Engineer: This site mixes exposed hydrophobic side chains with acidic ones, across several strands and a neighboring helix. How does an antibody cover the greasy parts while satisfying the polar groups among them?

The target is the DNA repair protein RecO from Candidatus Babeliales, possibly a single domain of it: MEHFLISHAIVLKNWFPKKNKVTILHEQFGKINLFITEKHEASKLCNGSLIFCDIKKKESSYQCDFLDVYFIPFNPDTYDLYFVHDILKICLNFAPWQIMMQDIFTLILEIYQNLESVTSEQKKIHLLKLFLYLGIFPEDRLLYQIVVQGYRVDIDNIDQILYKALHYCWSSDQI

The starting antibody Fv is: VH: DVQLQESGPGLVKPSQSLSLTCSVTGYSITDDYLWNWIRQFPGNKLEWMGYIRSGGRTLYNPSLKNRVSITRDTSKNQFFLKLNSVTAEDTARYYCTRSSSNDAYWGQGTLVTVSA VL: DIVMTQSQKFMSTSVGDRVSITCKASQNAFFAFAWYQQKPGQSPKLLIYSASNRYTGVPDRFTGSGSGTDFTLTINNMKSEDLADYFCQQRYSGPFTFGAGTKLELK

Modelled complex:
Amino acid sequence: MEHFLISHAIVLKNWFPKKNKVTILHEQFGKINLFITEKHEASKLCNGSLIFCDIKKKESSYQCDFLDVYFIPFNPDTYDLYFVHDILKICLNFAPWQIMMQDIFTLILEIYQNLESVTSEQKKIHLLKLFLYLGIFPEDRLLYQIVVQGYRVDIDNIDQILYKALHYCWSSDQI
Amino acid sequence: DVQLQESGPGLVKPSQSLSLTCSVTGYSITDDYLWNWIRQFPGNKLEWMGYIRSGGRTLYNPSLKNRVSITRDTSKNQFFLKLNSVTAEDTARYYCTRSSSNDAYWGQGTLVTVSA
Amino acid sequence: DIVMTQSQKFMSTSVGDRVSITCKASQNAFFAFAWYQQKPGQSPKLLIYSASNRYTGVPDRFTGSGSGTDFTLTINNMKSEDLADYFCQQRYSGPFTFGAGTKLELK
């Protein structure tokens, strides 16, 4: 029954006050824009926040009826801010609109659970997983086996592959 | 200070309906929180029964098999529990609570006994 | 439903001890996890929210930890006022379920 569907999302970008919107990755609706005003509590959301939300679709827009913040991935004494910003930018630029991306949503939550202990090598693997799930490296079976399935096969240029993908990501502007 | 106070009959006969009121002071029940009913059985087991939130939307525990209804009167700053077709197994201390991800306030609870 | 299991119903302890109470969720509750303290004759009070954050006014000796499905409430330097029932709760997926509780007792 719909009364038991708890709705969660990750804030990808809060555009307020320059634009009256917040882009979120919603666990059921995928990447969507919430329309907001100055007085809406969503106007104060930190990018990357894991939120509990109740969202209704009204004609061609999405509105948030209820909002609660469960986790904020920005503590500069504890968390790598650049790693989190990369995660958000990849999703903002490459996640398809209004398509449920359960693999991506689950991966981000698993990353958040381990932010205090994530190693440099693990960060590389996580970012590559995001790109692979988003189809950025289509048909690279070997990279998929190493990154997603954990097979031990040498890939010489893994750092260079990731660097190029991140450079492409940060060079691309999305609306 | 925020205060939540449960009230209603302490004794209800089987097959009848249990009705409770939560009176809230210090905060408006239209504030953006979850306004819950939770009961505690003999033996200390806690069961979340449901909530009503800003805008009047509700969510119920399916274990209650649609016997539960939560409503509100914003002019009196009160919200209500109705539980239909009660049995002795519904004997419990009933709490109203206000909650969010980082907050929870509980009333003192009211004991409801279901007995012939 | 996400089932919350507190395997120890009772724990014997002494003032000054380090006590760890565990709770296991049947499914991942991520961060939507809380610990409550209930003393005799009182309502439950929130101790820990979002798995590891102390609620306002909760002493530093209480810490919450855990990831995925396994969560722990730790009391360092246990005091007599800490003798109570302790409940875990998940708030990730409705219905919001509680563990059966763990009672701390004096040895």
């Amino acid at each position: 029954m719909e009364h038991f569907l708890i709705s969660h999302a990750i804030v990808l970008k809060n555009w307020f006050p320059k634009k009256n919107k917040v882009t979120i990755l919603h666990e059921q609706f995928g990447k969507i824009n919430l329309f907001i005003t100055e007085k809406h509590e969503a106007s104060k959301l930190c990018n990357g926040s894991l939120i509990f939300c109740d969202i209704k679709k009204k004609e061609s827009s999405y509105q948030c009826d209820f909002l609660d913040v469960y986790f904020i991935p920005f503590n500069p004494d504890t968390y790598d801010l650049y790693f989190v910003h990369d995660i958000l930018k990849i999703c903002l630029n490459f996640a398809p609109w209004q398509i449920m991306m359960q693999d991506i949503f689950t991966l981000i939550l698993e990353i958040y659970q381990n932010l205090e202990s994530v190693t440099s090598e693990q960060k590389k693997i996580h970012l590559l997983k995001l790109f692979l799930y988003l189809g950025i490296f289509p048909e690279d079976r070997l990279l998929y086996q190493i990154v997603v399935q954990g097979y031990r096969v040498d890939i010489d240029n893994i750092d260079q592959i990731l660097y190029k993908a991140l450079h492409y990501c940060w060079s691309s502007d999305q609306i | 200070d925020v205060q939540l106070q449960e009230s209603g009959p302490g004794l209800v006969k089987p097959s009848q309906s249990l009705s409770l009121t939560c009176s809230v002071t210090g905060y408006s029940i239209t504030d953006d929180y979850l306004w819950n009913w939770i009961r505690q059985f003999p033996g200390n087991k806690l069961e979340w029964m449901g909530y009503i939130r800003s805008g009047g939307r509700t969510l119920y525990n399916p274990s209650l098999k649609n016997r539960v209804s939560i409503t509100r009167d914003t002019s009196k700053n009160q919200f209500f529990l109705k539980l239909n077709s009660v049995t002795a197994e519904d004997t419990a201390r009933y709490y109203c609570t206000r909650s969010s991800s980082n907050d929870a306030y509980w009333g003192q609870g009211t004991l409801v006994t279901v007995s012939a | 439903d996400i089932v919350m299991t507190q395997s120890q119903k009772f724990m014997s302890t002494s003032v000054g001890d380090r006590v760890s109470i565990t709770c296991k969720a049947s499914q991942n509750a991520f961060f939507a996890f809380a610990w409550y303290q209930q003393k005799p004759g009182q309502s439950p009070k929130l101790l820990i929210y979002s798995a590891s954050n102390r609620y306002t006014g909760v002493p530093d000796r209480f810490t919450g930890s855990g990831s995925g499905t396994d969560f722990t409430l730790t009391i360092n330097n246990m005091k007599s006022e800490d003798l109570a029932d302790y409940f875990c709760q998940q708030r990730y997926s409705g219905p919001f379920t509680f563990g059966a509780g763990t009672k701390l007792e004096l040895k």

Analyst: All structures and binding effects here are computed, so however reasonable they look, none is a measurement. Numbering is sequential along each chain. I call antibody residues heavy-chain or light-chain, and unlabelled residues are the target's.

Engineer: Take light-chain Y92F first. The tyrosine rests against His8 and makes a backbone hydrogen bond to it.

Analyst: It is predicted to be neutral, so the starting design remains the current lead. Phenylalanine keeps both interactions and also touches Leu109, suggesting that the hydroxyl contributes little.

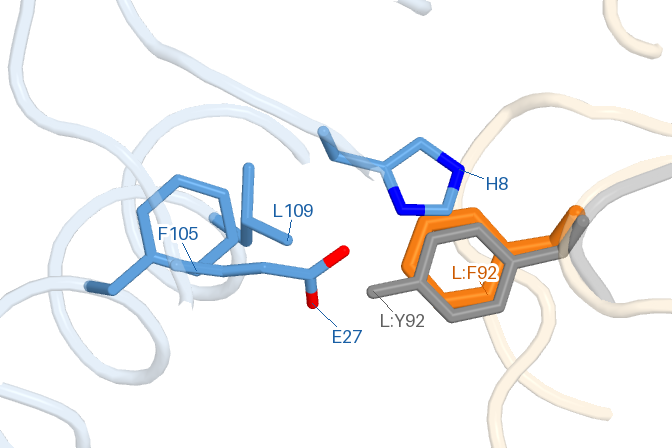
Light-chain Y92F is shown with His8, Glu27 and Leu109, with the old side chain gray, the new one orange and target residues blue. Only one of the repeated predictions is pictured each time, with dashes for its possible hydrogen bonds; the text counts only contacts that most of the models share.

Engineer: What about heavy-chain Y60T? That tyrosine has no steady target contact.

Analyst: Predicted affinity holds level, and the mutation is not kept. Threonine makes no steady contact either.

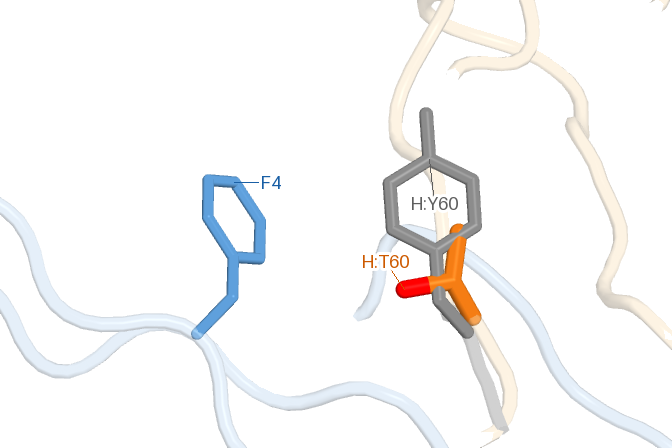
Heavy-chain Y60T is shown with the target's Phe4.

Engineer: Suppose light-chain Y92F, beside His8, comes with light-chain F31Y, whose original ring nestles against Leu50, Phe71, Tyr112 and Gln113.

Analyst: That is a large predicted loss, with no reliable binding mode. Since Y92F alone is neutral, suspicion falls on F31Y. Its hydroxyl may crowd this largely hydrophobic patch or be buried without a partner.

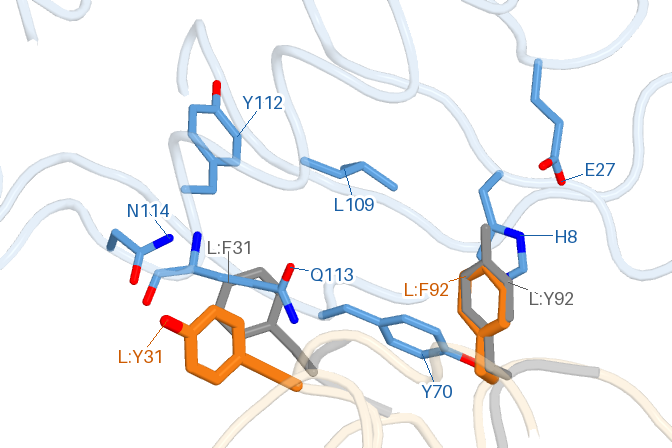
Light-chain Y92F and F31Y are laid onto the earlier design's pose, with His8, Tyr112 and Gln113.

Engineer: And light-chain Y92R, replacing the ring on His8 with a positive charge?

Analyst: It is predicted to be beneficial and becomes the current lead. The arginine forms a salt bridge with Glu27, which neither aromatic residue can do and which probably explains the gain. Nearby, light-chain Phe30 trades Gln113 for Glu110, light-chain Gly68 gains a backbone hydrogen bond to Gln113, and light-chain Arg91 loses one to Tyr70.

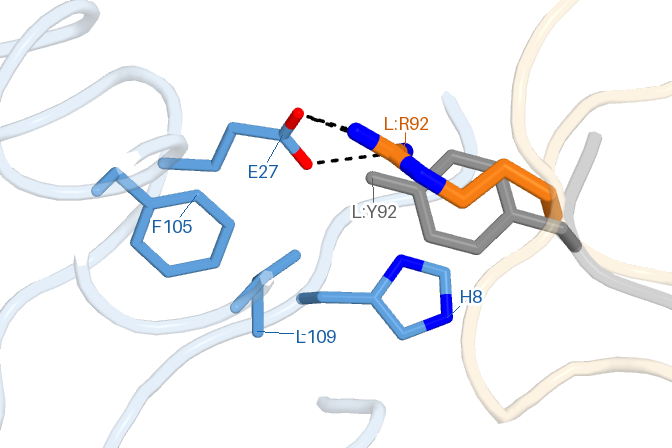
Light-chain Y92R is shown with His8 and Glu27.

Engineer: How does heavy-chain L59V fare with light-chain S50I? The leucine only grazes Ile6, and the serine hydrogen-bonds to the Tyr70 backbone.

Analyst: The variant is a far poorer predicted binder and has no dependable placement. Isoleucine cannot make the serine's side-chain hydrogen bond and adds bulk next to the target's backbone. That is a plausible cause, though the two mutations are not separated.

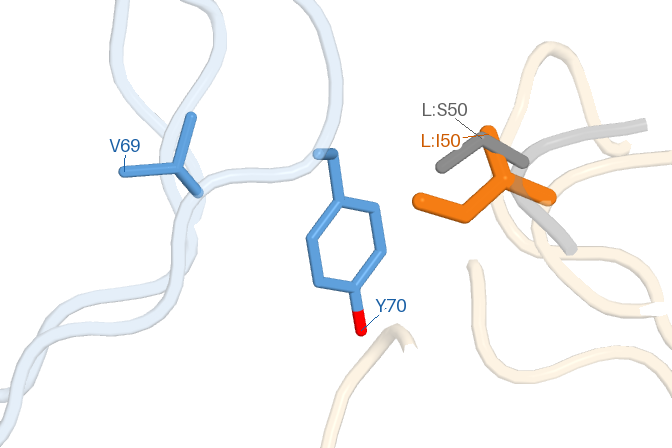
Light-chain S50I is shown with Val69 and Tyr70.

Engineer: Consider heavy-chain S100K with light-chain G94D. The serine brushes Asp68, and the glycine has no lasting contact.

Analyst: Predicted affinity rises, and both enter the current lead. The lysine lies against Phe66 and Asp68, the aspartate touches Ile6, and light-chain Phe30 regains Gln113. A long, positive side chain should suit an aromatic and acidic neighborhood, but no salt bridge appears and either mutation could be responsible.

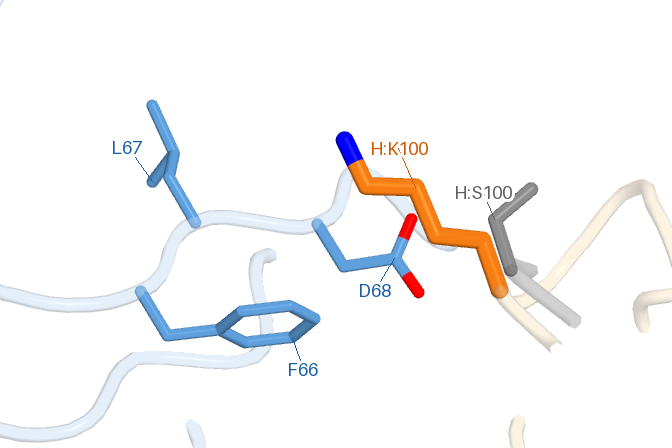
Heavy-chain S100K is shown with Phe66, Leu67 and Asp68.

Engineer: What of heavy-chain S101W with light-chain F30N? The serine hydrogen-bonds to Asp68 and the Val69 backbone and touches Tyr70. The phenylalanine covers Leu109, Glu110 and Gln113.

Analyst: The pair is predicted to be strongly deleterious, leaving no trustworthy model of the complex. Tryptophan probably cannot fit the serine's close polar network, while asparagine gives up aromatic cover of the helix. Either could account for it.

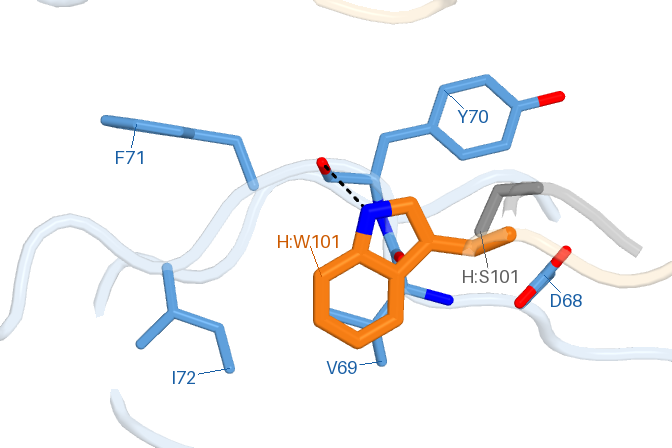
Heavy-chain S101W is shown with Asp68, Val69 and Tyr70.

Engineer: Try light-chain F30Y and F31L together. The first ring lies on that helix, and the second meets Leu50, Tyr70, Phe71, Tyr112 and Gln113.

Analyst: This is inferior by the score and is set aside. The new tyrosine shifts toward His8 and Phe105 and hydrogen-bonds to Glu27. The leucine no longer reaches Tyr70 or Tyr112, and light-chain Asn28 loses its hydrogen bond to Gln113. Thinner packing may matter, but this pair alone cannot assign the cause.

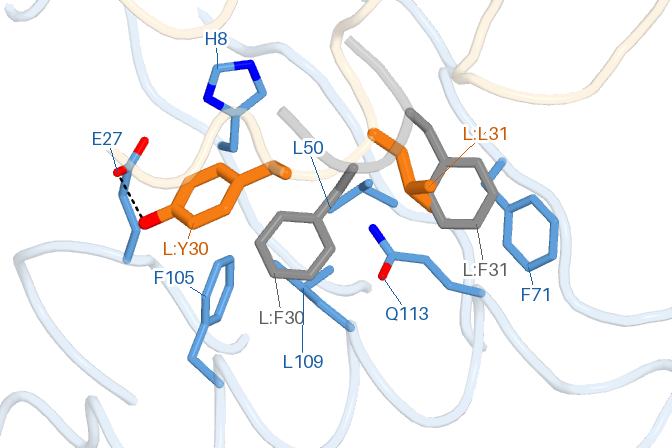
Light-chain F30Y and F31L are shown with Glu27, Leu50, Phe71 and Leu109.

Engineer: What happens with heavy-chain K100R and light-chain R91A? The lysine contacts Phe66 and Asp68, while the arginine skims Ile6, His8 and Tyr70.

Analyst: There is no clear predicted change, so the current lead stands. The new arginine makes a salt bridge with Asp68 and a hydrogen bond to the Leu67 backbone, but heavy-chain Arg53 loses its bond to the Asp65 backbone. The alanine stays in faint contact. Both mutations may be harmless, or their effects may cancel.

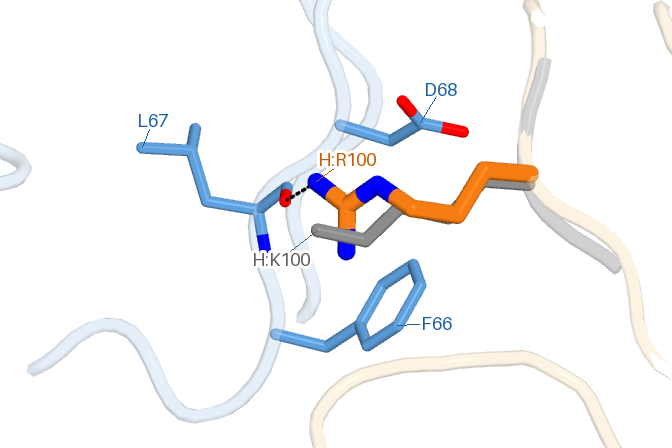
Heavy-chain K100R is shown with Phe66, Leu67 and Asp68.

Engineer: What does light-chain F30Y do alone, at the ring covering Leu109, Glu110 and Gln113?

Analyst: It is predicted to be neutral and is not adopted. Tyrosine still covers Leu109 and Glu110, so this spot seems to accept either ring. That points to light-chain F31L, alone or in combination, as the source of the earlier pair's loss.

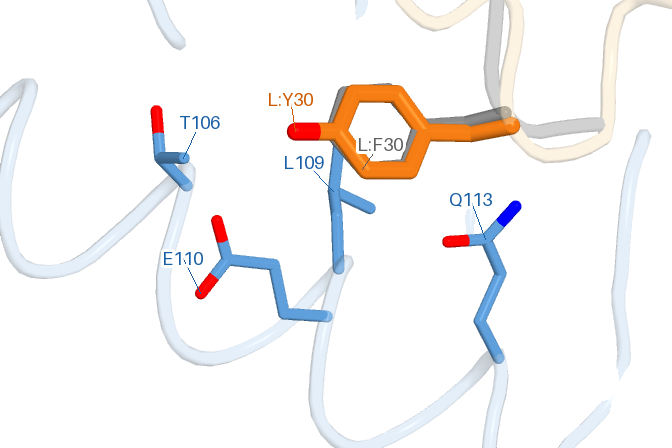
Light-chain F30Y is shown with Leu109, Glu110 and Gln113.

Engineer: Now combine heavy-chain K100R, at Phe66 and Asp68, with light-chain R92T. The outgoing arginine hydrogen-bonds to His8 and pairs with Glu27.

Analyst: Predicted affinity falls sharply. Threonine loses the salt bridge and scarcely reaches Ile6 and His8. Heavy-chain Arg100 still bonds to the Leu67 backbone but has no salt bridge here. As K100R appears in a neutral variant, R92T is the likelier cause, offering neither arginine's charge nor an aromatic ring's packing.

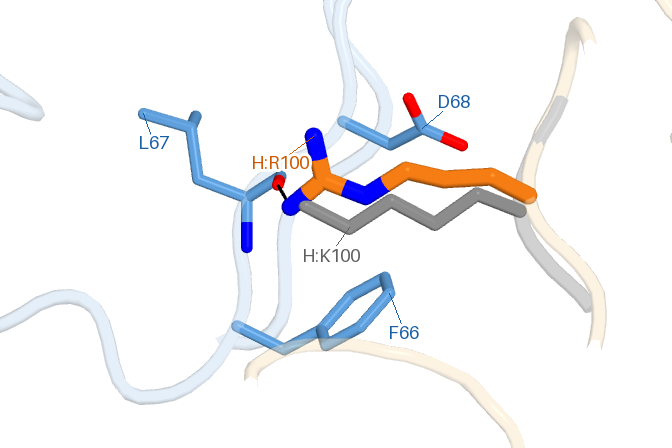
Heavy-chain K100R is shown beside Phe66, Leu67 and Asp68.

Engineer: And light-chain N28D? The asparagine hydrogen-bonds to Gln113.

Analyst: That is a predicted loss, so asparagine stays. Aspartate makes no steady contact, and light-chain Phe30 slips off Glu110. The likely trouble is that aspartate lacks the amide's hydrogen-bond donor and brings negative charge toward an acidic surface.

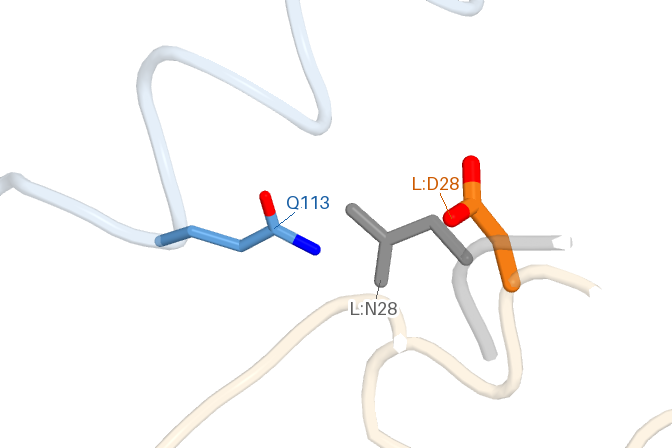
Light-chain N28D is shown with Gln113.

Engineer: How about heavy-chain D32N with heavy-chain R53Y? The aspartate touches Phe66. The arginine lies along Asp54, Asp65 and Phe66, with a salt bridge to Asp54 and a hydrogen bond to the Asp65 backbone.

Analyst: This is a better predicted binder and becomes the current lead. Asparagine keeps Phe66 and adds a hydrogen bond to the Leu67 backbone, while tyrosine covers Ile6, Asp54 and Phe66. The variant also sheds a charge that sits near Glu41 in the starting design. These changes seem to outweigh the lost salt bridges, including heavy-chain Arg57's to Asp65, but neither mutation can be credited alone.

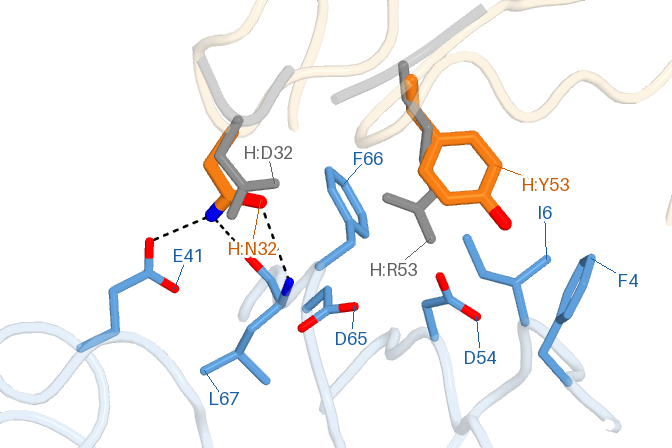
Heavy-chain D32N and R53Y are shown with Ile6, Asp54, Phe66 and Leu67.

Engineer: On this background, what do light-chain F30Y and F31L do? The original rings cover the helix at Leu109 and the patch around Leu50, Phe71 and Tyr112.

Analyst: The pair is again predicted to be deleterious. This time leucine keeps all the phenylalanine's neighbors, so missing contacts there cannot explain it. Light-chain Asn28 and Gly68 lose their hydrogen bonds to Gln113, although the new tyrosine gains one. Leucine may hold the loop less well than a flat ring does.

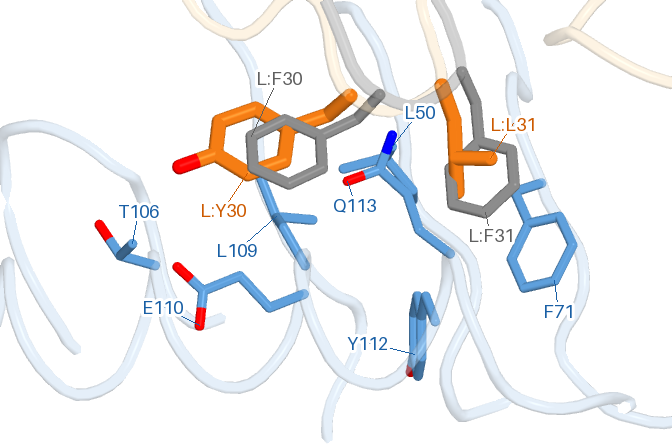
Light-chain F30Y and F31L are shown with Leu50, Phe71, Leu109 and Tyr112.

Engineer: What if light-chain F30Y, on that same helix, comes with light-chain A32M? The alanine touches Tyr70.

Analyst: The score is essentially unchanged, and neither is kept. Tyrosine retains the helix contacts and methionine extends to His8 and Leu50, but light-chain Gly68 and Arg92 lose hydrogen bonds to Gln113 and His8, respectively. The extra packing may simply offset those losses.

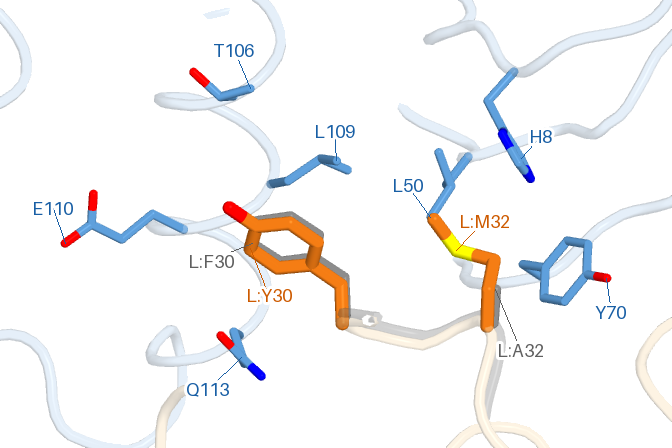
Light-chain F30Y and A32M are shown with His8, Leu50, Tyr70 and Leu109.

Engineer: Which design comes out best overall?

Analyst: The one carrying heavy-chain D32N, R53Y and S100K with light-chain Y92R and G94D. It is a far better predicted binder than the start, with a confidently modelled interface.

Its sequence is: VH: DVQLQESGPGLVKPSQSLSLTCSVTGYSITDNYLWNWIRQFPGNKLEWMGYIYSGGRTLYNPSLKNRVSITRDTSKNQFFLKLNSVTAEDTARYYCTRSKSNDAYWGQGTLVTVSA VL: DIVMTQSQKFMSTSVGDRVSITCKASQNAFFAFAWYQQKPGQSPKLLIYSASNRYTGVPDRFTGSGSGTDFTLTINNMKSEDLADYFCQQRRSDPFTFGAGTKLELK

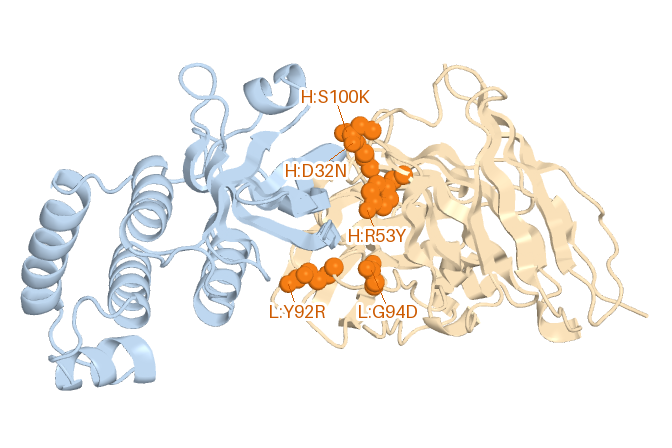
The final complex has the target in pale blue, the binder in pale orange and the side chains that differ from the start as orange spheres.

Engineer: So what does this target want from a binder?

Analyst: The predictions favor aromatic cover with well-placed polar partners. On the light chain, that means phenylalanine at 31 against Leu50, Phe71 and Tyr112, and phenylalanine or tyrosine at 30 over Leu109. Around them, light-chain Arg92 pairs with Glu27, light-chain Asn28 bonds to Gln113, and light-chain Ser50 meets the Tyr70 backbone.

On the heavy chain, they favor Asn32 with Tyr53 around the target's Phe66, heavy-chain Arg57 facing Asp54, a long basic residue at 100 beside Asp68, and a small hydrogen-bonding serine at 101.

They argue against aspartate at light-chain 28 and, from paired mutations, tyrosine or leucine at light-chain 31 and threonine at light-chain 92. More tentatively, they discourage removing the ring at light-chain 30 or putting bulk in place of heavy-chain Ser101 or light-chain Ser50, where the antibody approaches the target's backbone.